Nanobody variants against a Micrococcales Hpt domain-containing protein

A lone histidine stands out in the site examined here, a mostly helical surface on an Hpt domain-containing protein from Micrococcales. The site also holds aliphatic, acidic and small polar residues. All structures and binding effects below are computed, and none has been measured.

Target sequence: MGARTCWEAMVTTGGDDAAGPDLPDLSGLVEQMGDEALAADIVEVYLDALPERVEALEAARGGVREDTVRVAHSLKSASALVGLGALSARSAALEATAKTPDDTVPGLLEEVLSLTGPAEAGLREWLGAHGRSH

Starting nanobody: QVQLQESGGGLVQPGGSLRLSCAASGFTLSDYFNSWVRQAPGEGREWVSSISVYDDRTYYDDSVKGRFTIARDNVKNTLYLLMDSLKSDDTAVYYCTTLGIRPETGKEMVVWGQGTQVTVSS

The two are predicted to dock like this:
Amino acid sequence: MGARTCWEAMVTTGGDDAAGPDLPDLSGLVEQMGDEALAADIVEVYLDALPERVEALEAARGGVREDTVRVAHSLKSASALVGLGALSARSAALEATAKTPDDTVPGLLEEVLSLTGPAEAGLREWLGAHGRSH
Amino acid sequence: QVQLQESGGGLVQPGGSLRLSCAASGFTLSDYFNSWVRQAPGEGREWVSSISVYDDRTYYDDSVKGRFTIARDNVKNTLYLLMDSLKSDDTAVYYCTTLGIRPETGKEMVVWGQGTQVTVSS
């Protein structure tokens, strides 16, 4: 059994990556801000805000729909800005669906929550690669 | 169509105060992440303060904590930076910027104002 490159095997043989979480893509933010250090500052603000957004989403599990819509909108907008496409897209779906009574909302809410851990880890990895400790 | 316009800068002595304003048109500030960024002569841009979407939580660089206050007036659609205890190191052009996703297009939006000069000198 020879050594193999895990990422190469996943890329060349992976036909089932449609539902995986996106890695953060900060290239747009860096380009628009014109400065990697400034982009990193914005990422740090996102990370500082994330625990409260997660708490709000968890509290919304038994709460009113308006709270779910509000936190989902916040996550959608902030996550897109820091290049978290999957979290942003699922937050958008949660926002739209939660505006009316819909029995799929609890499942969408849990899906959004499940994406927040990997998203945080990806952003922290990006910050580390750019000389930041957060 | 979308625009941010800063005002309120000027020349002040150390220890003085200023209020910067940033009027938004073409979009609603409270739907987005709003920030103040500054740039001193010959230096890179430095983040100063932000106010988050909906929950209005505020964030500050350590160098300005306790001296600066960010605020948003949703009726006037205007972002403010109240600056107290100003120091010579605060001399810079101050920009407001707004970040997020336009609801109608799903596209990222980053809007910058043209800046307002703050000069702190004795």

Residues are numbered sequentially along each chain, with no antibody scheme, which makes the target histidine His73. Every mutation is in the binder. Each candidate is built on the running best and compared with it, beginning with the starting nanobody.

(1) Tyr54→Asn, in CDR2, is predicted to impair binding. The tyrosine lies against target Arg70, whereas the asparagine variant cannot be placed reliably on the target. Losing that contact with nothing to compensate may be the cost, although this does not show that the position needs a ring.

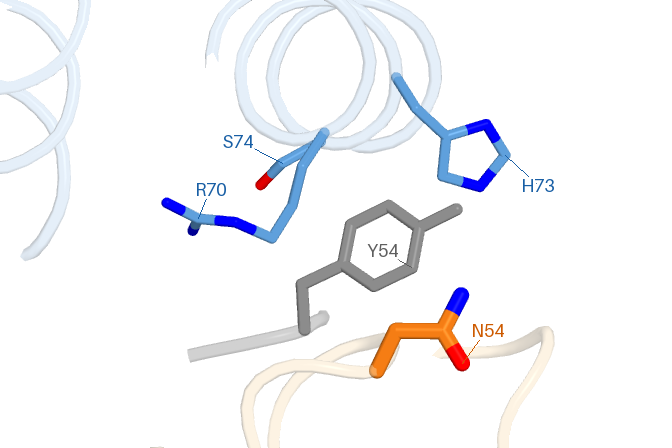
Tyr54→Asn, with the old side chain in gray, the new one in orange, and target Arg70, His73 and Ser74 in blue. Dashes in these pictures mark polar contacts in a single prediction; the text follows the consensus of the predictions, so the two can differ.

(2) Gly100→Ala, in CDR3, leaves predicted binding about the same. The glycine grazes target Leu81 and the alanine finds no consistent partner, while binder Trp112 gains a hydrogen bond to the backbone of target Gln32. An added methyl group appears tolerable, but it is not carried forward.

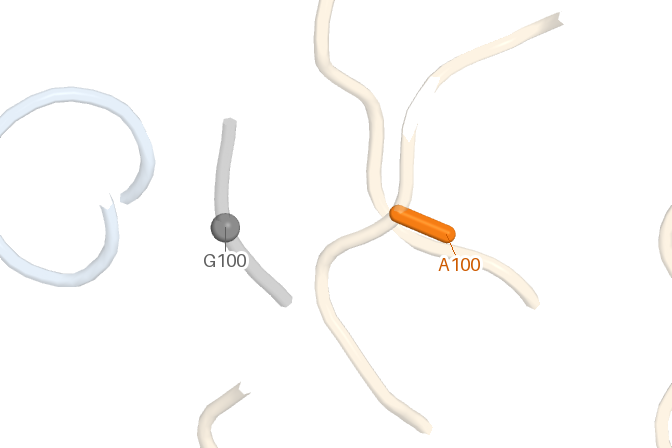
Gly100→Ala, with the old binder laid onto the new pose and no target residue near enough to draw.

(3) Gly100→Ser/Val110→Gln gives a far poorer predicted binder. Before these CDR3 mutations, the valine rests on target Gln32 and the glycine skims target Leu81. Afterwards no dependable binding arrangement emerges. Either new polar side chain could be responsible, and their effects cannot be separated.

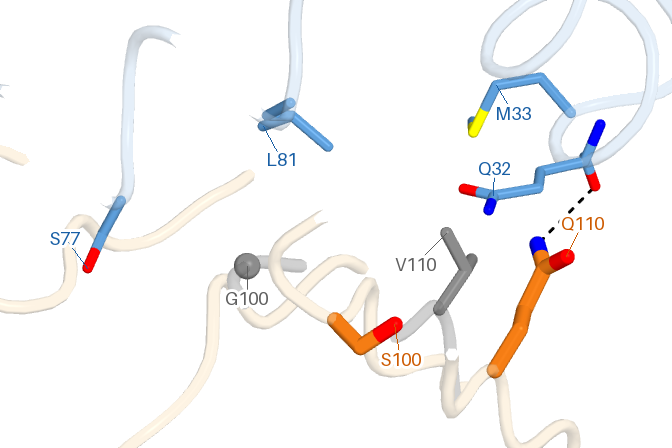
Gly100→Ser/Val110→Gln with target Gln32, Met33, Ser77 and Leu81.

(4) With Asp31→Gly, in CDR1, the modelled interaction gets weaker. The aspartate makes only glancing contact with target His73 and Ser77, and the mutant's placement is uncertain. Such light contacts hardly explain the loss, though glycine may make the loop too flexible.

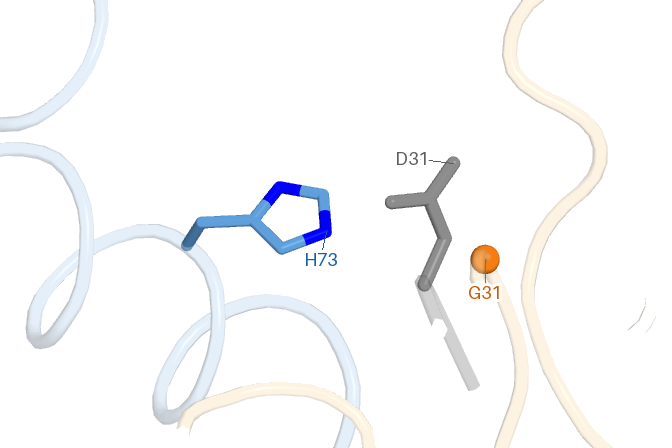
Asp31→Gly beside target His73.

(5) Leu99→Met, in CDR3, has little effect on predicted binding. The leucine sits among target Met33, Ile42 and Leu81, and methionine keeps the contacts with Ile42 and Leu81. This nonpolar patch seems to accept another hydrophobic side chain of similar size. The running best retains leucine.

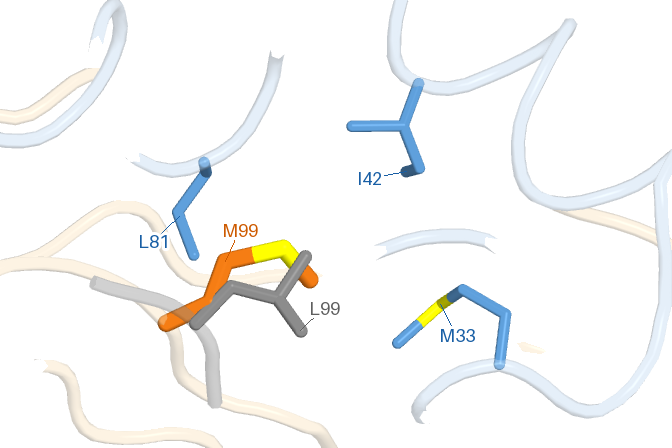
Leu99→Met with target Met33, Ile42 and Leu81.

(6) Tyr59→Lys, in CDR2, is expected to hurt binding. The tyrosine lies across target Val45, Asp48 and Ala49, while the lysine variant yields no trustworthy model of the complex. A broad ring probably covers this stretch of helix better than a flexible charged chain, even with acidic target residues nearby.

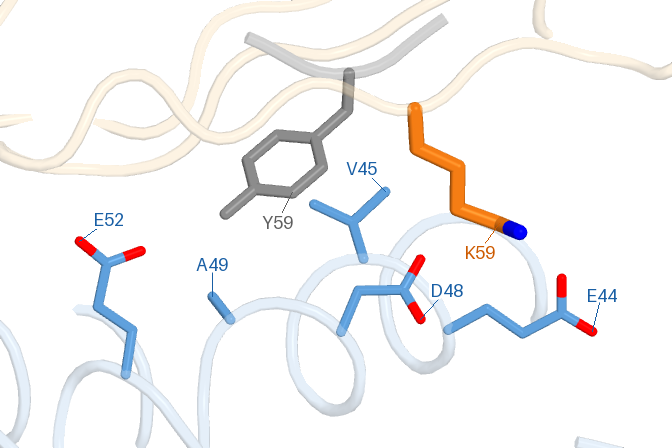
Tyr59→Lys with target Glu44, Val45, Asp48, Ala49 and Glu52.

(7) Asp31→Gln/Tyr54→Asn, spanning CDR1 and CDR2, makes a poorer predicted binder. The original aspartate brushes target His73 and Ser77, and the tyrosine leans on target Arg70. The mutant has no well-defined position on the target. Since the asparagine is unfavorable alone, this candidate says little about the glutamine.

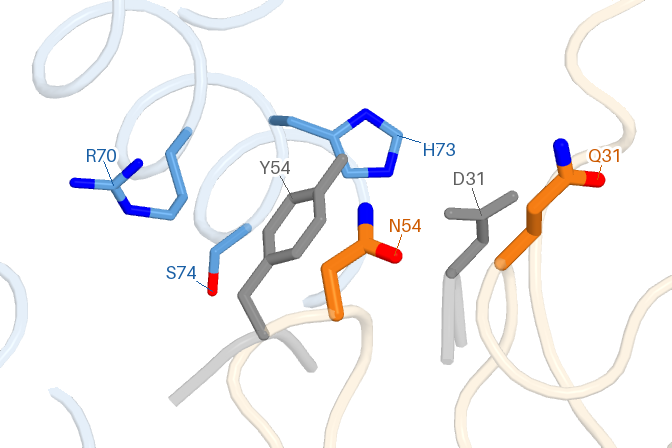
Asp31→Gln/Tyr54→Asn with target Arg70, His73 and Ser74.

(8) Leu99→Asn is predicted to impair binding severely. The leucine's packing against target Met33, Ile42 and Leu81 gives way to a complex that cannot be modelled with confidence. Asparagine is close to leucine in size and methionine is tolerated, so the likely problem is a polar amide facing nonpolar side chains. The starting nanobody remains the running best.

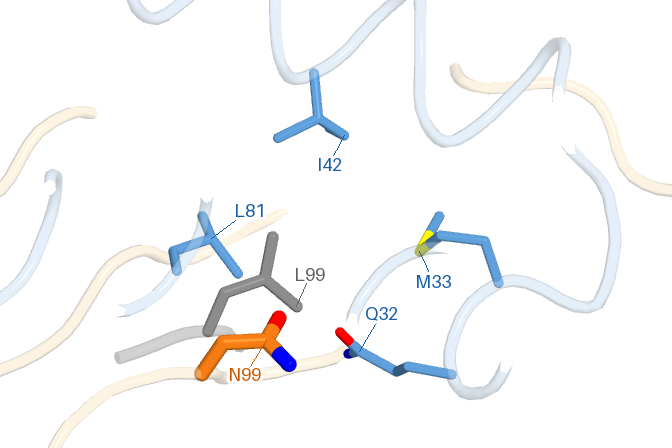
Leu99→Asn with target Gln32, Met33, Ile42 and Leu81.

(9) Glu108→Ile, in CDR3, is predicted to improve binding. The glutamate only grazes target Gln32 and Ala80, but isoleucine settles against target Gly28, Leu29, Gln32 and Leu81. Binder Phe33 also gains contact with target Ile42. A branched hydrocarbon plausibly suits the target leucines because it covers them without the cost of burying a charge. This candidate becomes the running best.

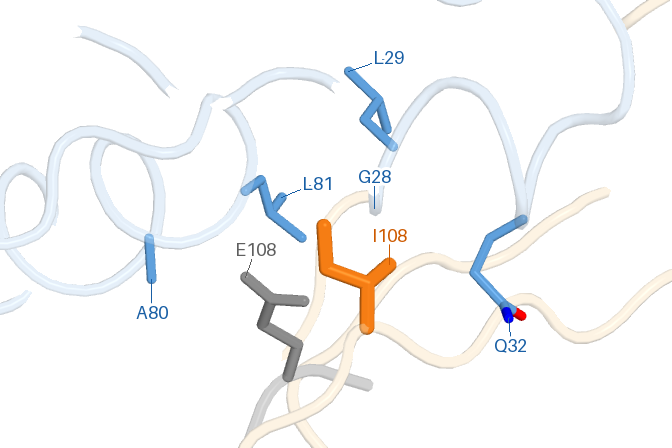
Glu108→Ile with target Gly28, Leu29, Gln32, Ala80 and Leu81.

(10) With Val53→Glu/Arg57→Tyr, both in CDR2, the modelled interaction gets stronger. The valine lightly touches target Ser74, and glutamate extends that faint contact to target Ser77 and Ala78. The arginine packs against target Glu52 and forms a salt bridge with it, whereas tyrosine only just reaches it. These contacts do not explain the gain, and neither mutation can be credited alone. Both join binder Ile108 in the running best.

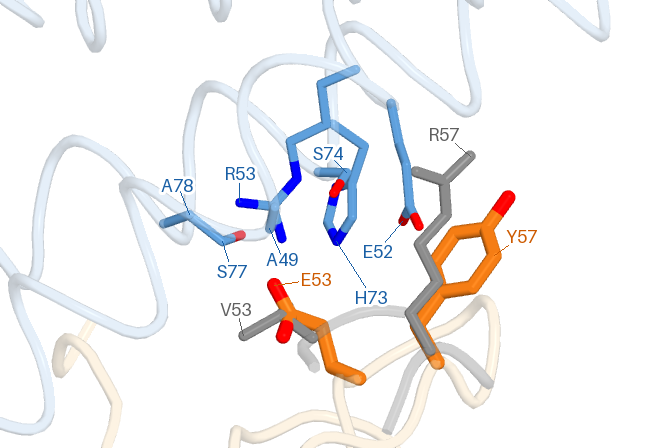
Val53→Glu/Arg57→Tyr with target residues including Glu52, Arg53, Ser74, Ser77 and Ala78.

(11) Ser52→Thr/Tyr54→Asp, also in CDR2, gives a better predicted binder. The serine has no stable partner, while threonine brushes target Ala49 and Arg53. The tyrosine, here lying against target Arg70 and His73, gives way to an aspartate that skims His73. Elsewhere, binder Ser50 meets target Val45, and binder Tyr59 gains a hydrogen bond to the backbone of target Ala49. The pair may seat the loop well enough to offset losing the ring, and both mutations are kept.

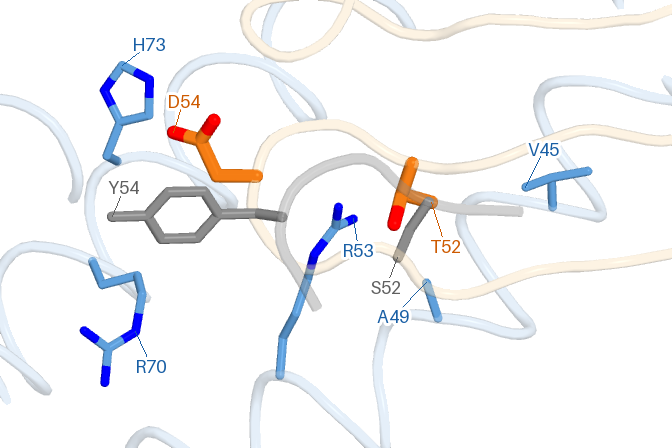
Ser52→Thr/Tyr54→Asp with target Val45, Ala49, Arg53, Arg70 and His73.

(12) Ile108→Glu, which restores the starting residue, is expected to hurt binding. The isoleucine's packing against target Gly28, Leu29, Gln32 and Leu81 is exchanged for a hydrogen bond to Gln32, and binder Leu99 picks up target Ile42. These gains apparently fail to replace the nonpolar coverage, in agreement with candidate 9. Isoleucine stays.

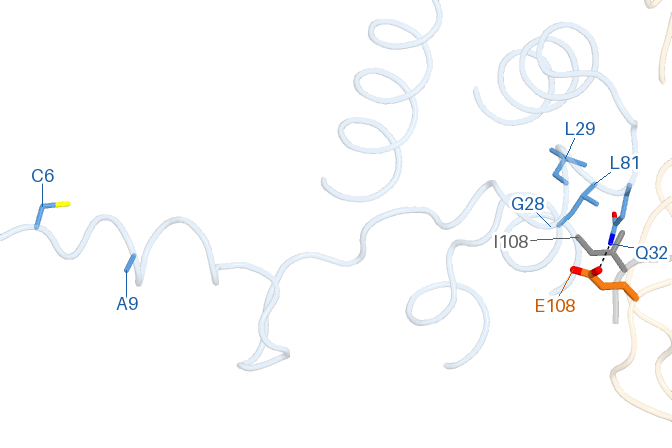
Ile108→Glu with target residues including Gly28, Leu29, Gln32 and Leu81.

(13) Val110→Asn, in CDR3, leaves the modelled interaction essentially unchanged. Like valine, asparagine rests on target Gln32, and it adds a hydrogen bond to that residue's backbone. Binder Leu99 gains contact with target Leu29, but binder Trp112 loses target Met33. The changes may cancel out, and the running best keeps valine.

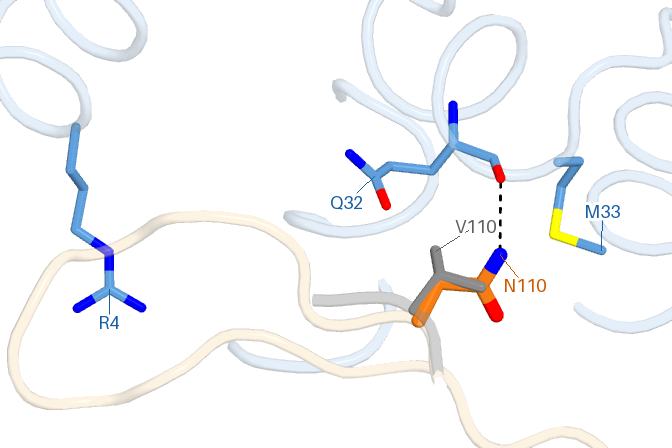
Val110→Asn with target Arg4, Gln32 and Met33.

(14) Tyr57→Asn/Leu99→His, in CDR2 and CDR3, is predicted to impair binding. The tyrosine, which now rests on target Glu52, is replaced by an asparagine that hydrogen-bonds to it. Histidine keeps the leucine's contacts with target Met33 and Leu81 and adds Ile42. However, binder Asp55 loses its salt bridge to target Arg53 and its hydrogen bond to target Ser74, and binder Tyr59 loses its bond to the backbone of target Ala49. A polar ring in the nonpolar patch or a disturbed CDR2 could be at fault, and neither mutation is kept.

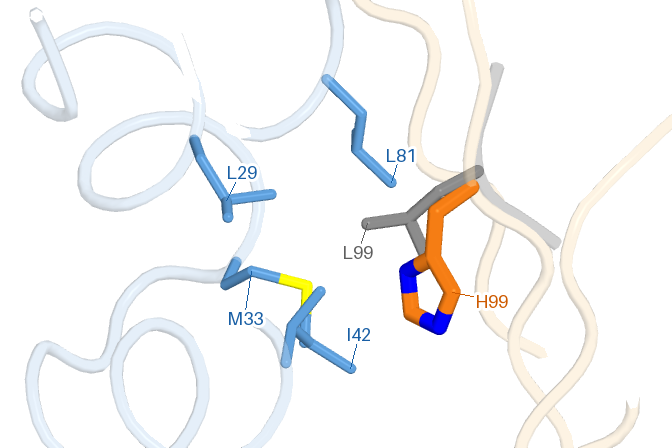
Leu99→His with target Leu29, Met33, Ile42 and Leu81.

(15) Lys107→Arg, in CDR3, makes no appreciable difference to predicted binding. Neither side chain holds a lasting contact with the target, and both are positively charged, which probably accounts for the neutral result. Lysine is retained.

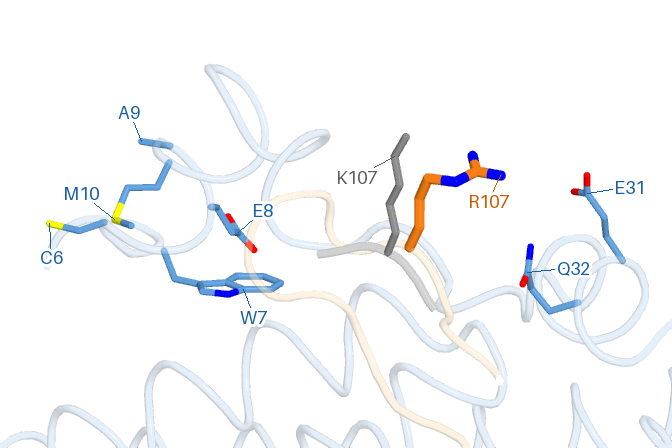
Lys107→Arg with target residues including Trp7, Glu8, Glu31 and Gln32.

(16) Met109→Tyr, in CDR3, is expected neither to help nor to hurt. The methionine has no regular partner, and tyrosine merely grazes target Gln32. Binder Leu99 gains contact with target Leu29 and Ile42, and the backbone of binder Val110 forms a hydrogen bond to target Gln32. These additions bring no clear predicted benefit, so the running best stands.

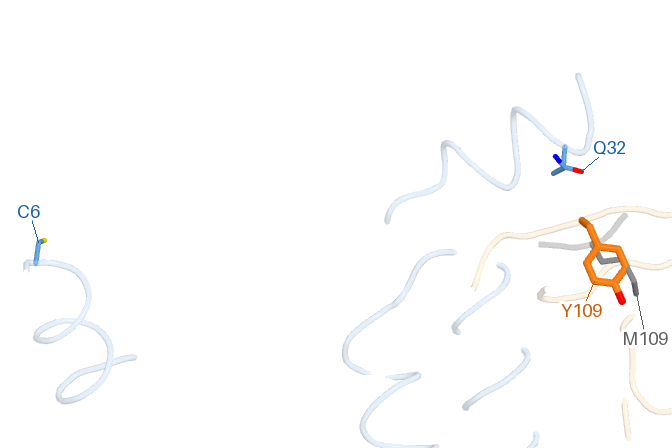
Met109→Tyr with target Cys6 and Gln32.

(17) With Leu99→Phe/Ile101→Leu, both in CDR3, the modelled interaction gets much weaker. Phenylalanine keeps the contacts with target Met33 and Leu81 and adds Ile42, while the new leucine holds target Ala80 but loses Leu81. The nanobody shifts on the target: binder Glu53 now lies against target Ser74 and hydrogen-bonds to target Ser77, and binder Asp54 hydrogen-bonds to target Ser74. The bulkier ring, the altered branching or both may spoil the fit despite these new contacts. Neither mutation is carried forward.

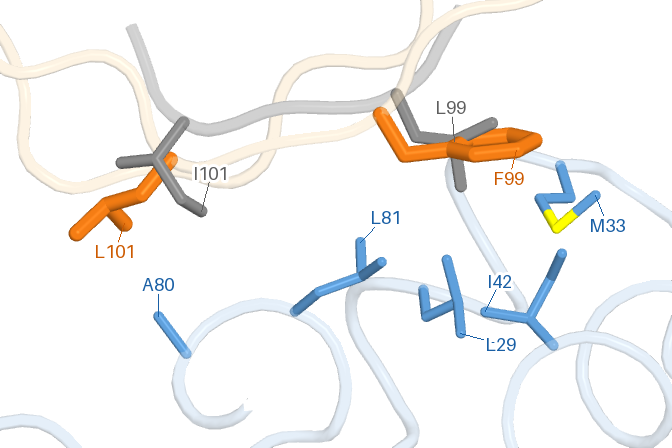
Leu99→Phe/Ile101→Leu with target Leu29, Met33, Ile42, Ala80 and Leu81.

The best design overall is candidate 11, a far better predicted binder than the starting nanobody, with a confidently modelled interface. It differs from the start by Ser52→Thr/Val53→Glu/Tyr54→Asp/Arg57→Tyr/Glu108→Ile.

Final nanobody: QVQLQESGGGLVQPGGSLRLSCAASGFTLSDYFNSWVRQAPGEGREWVSSITEDDDYTYYDDSVKGRFTIARDNVKNTLYLLMDSLKSDDTAVYYCTTLGIRPETGKIMVVWGQGTQVTVSS

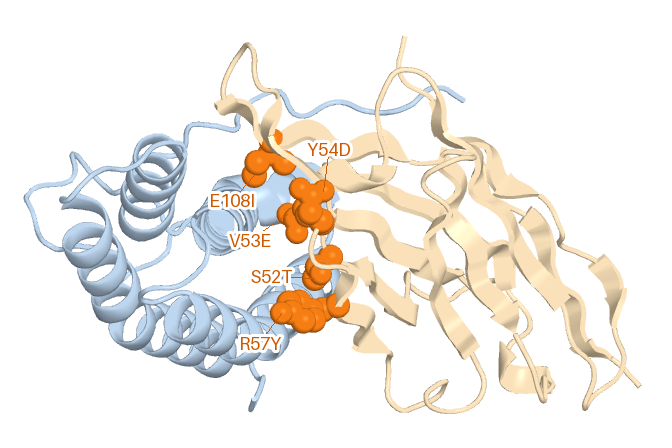
The whole final complex, with the target in pale blue, the binder in pale orange and the side chains that differ from the start as orange spheres.

Against this target, the predictions favor a CDR3 that covers target Leu29, Met33, Ala80 and Leu81 with medium-sized nonpolar side chains, here binder Leu99, Ile101 and Ile108. Binder position 99 accepts leucine or methionine, and position 108 prefers isoleucine to glutamate. The binder's framework and CDR1 extend this surface, although none of the residues involved is varied. Binder Val37, Arg45 and Trp112 gather around target Leu38, while binder Phe33 and Trp47 cover target Val45.

In CDR2, the predictions favor tyrosine over lysine at binder position 59, where it lies along target Val45, Asp48 and Ala49 and hydrogen-bonds to the helix backbone. Acidic side chains appear to suit the adjoining polar surface. In the final model, binder Glu53 and Asp55 form salt bridges with target Arg53, and binder Tyr57 rests on target Glu52. Support for binder Glu53 with Tyr57, and for Thr52 with Asp54, applies only to the pairs.

The predictions argue most clearly against asparagine at binder position 99, and also against glutamate at 108, lysine at 59, glycine at 31 and asparagine at 54. They likewise disfavor Tyr57→Asn/Leu99→His and, strongly, Gly100→Ser/Val110→Gln and Leu99→Phe/Ile101→Leu. Binder positions 100, 107, 109 and 110 tolerate the single mutations tried, with no predicted gain.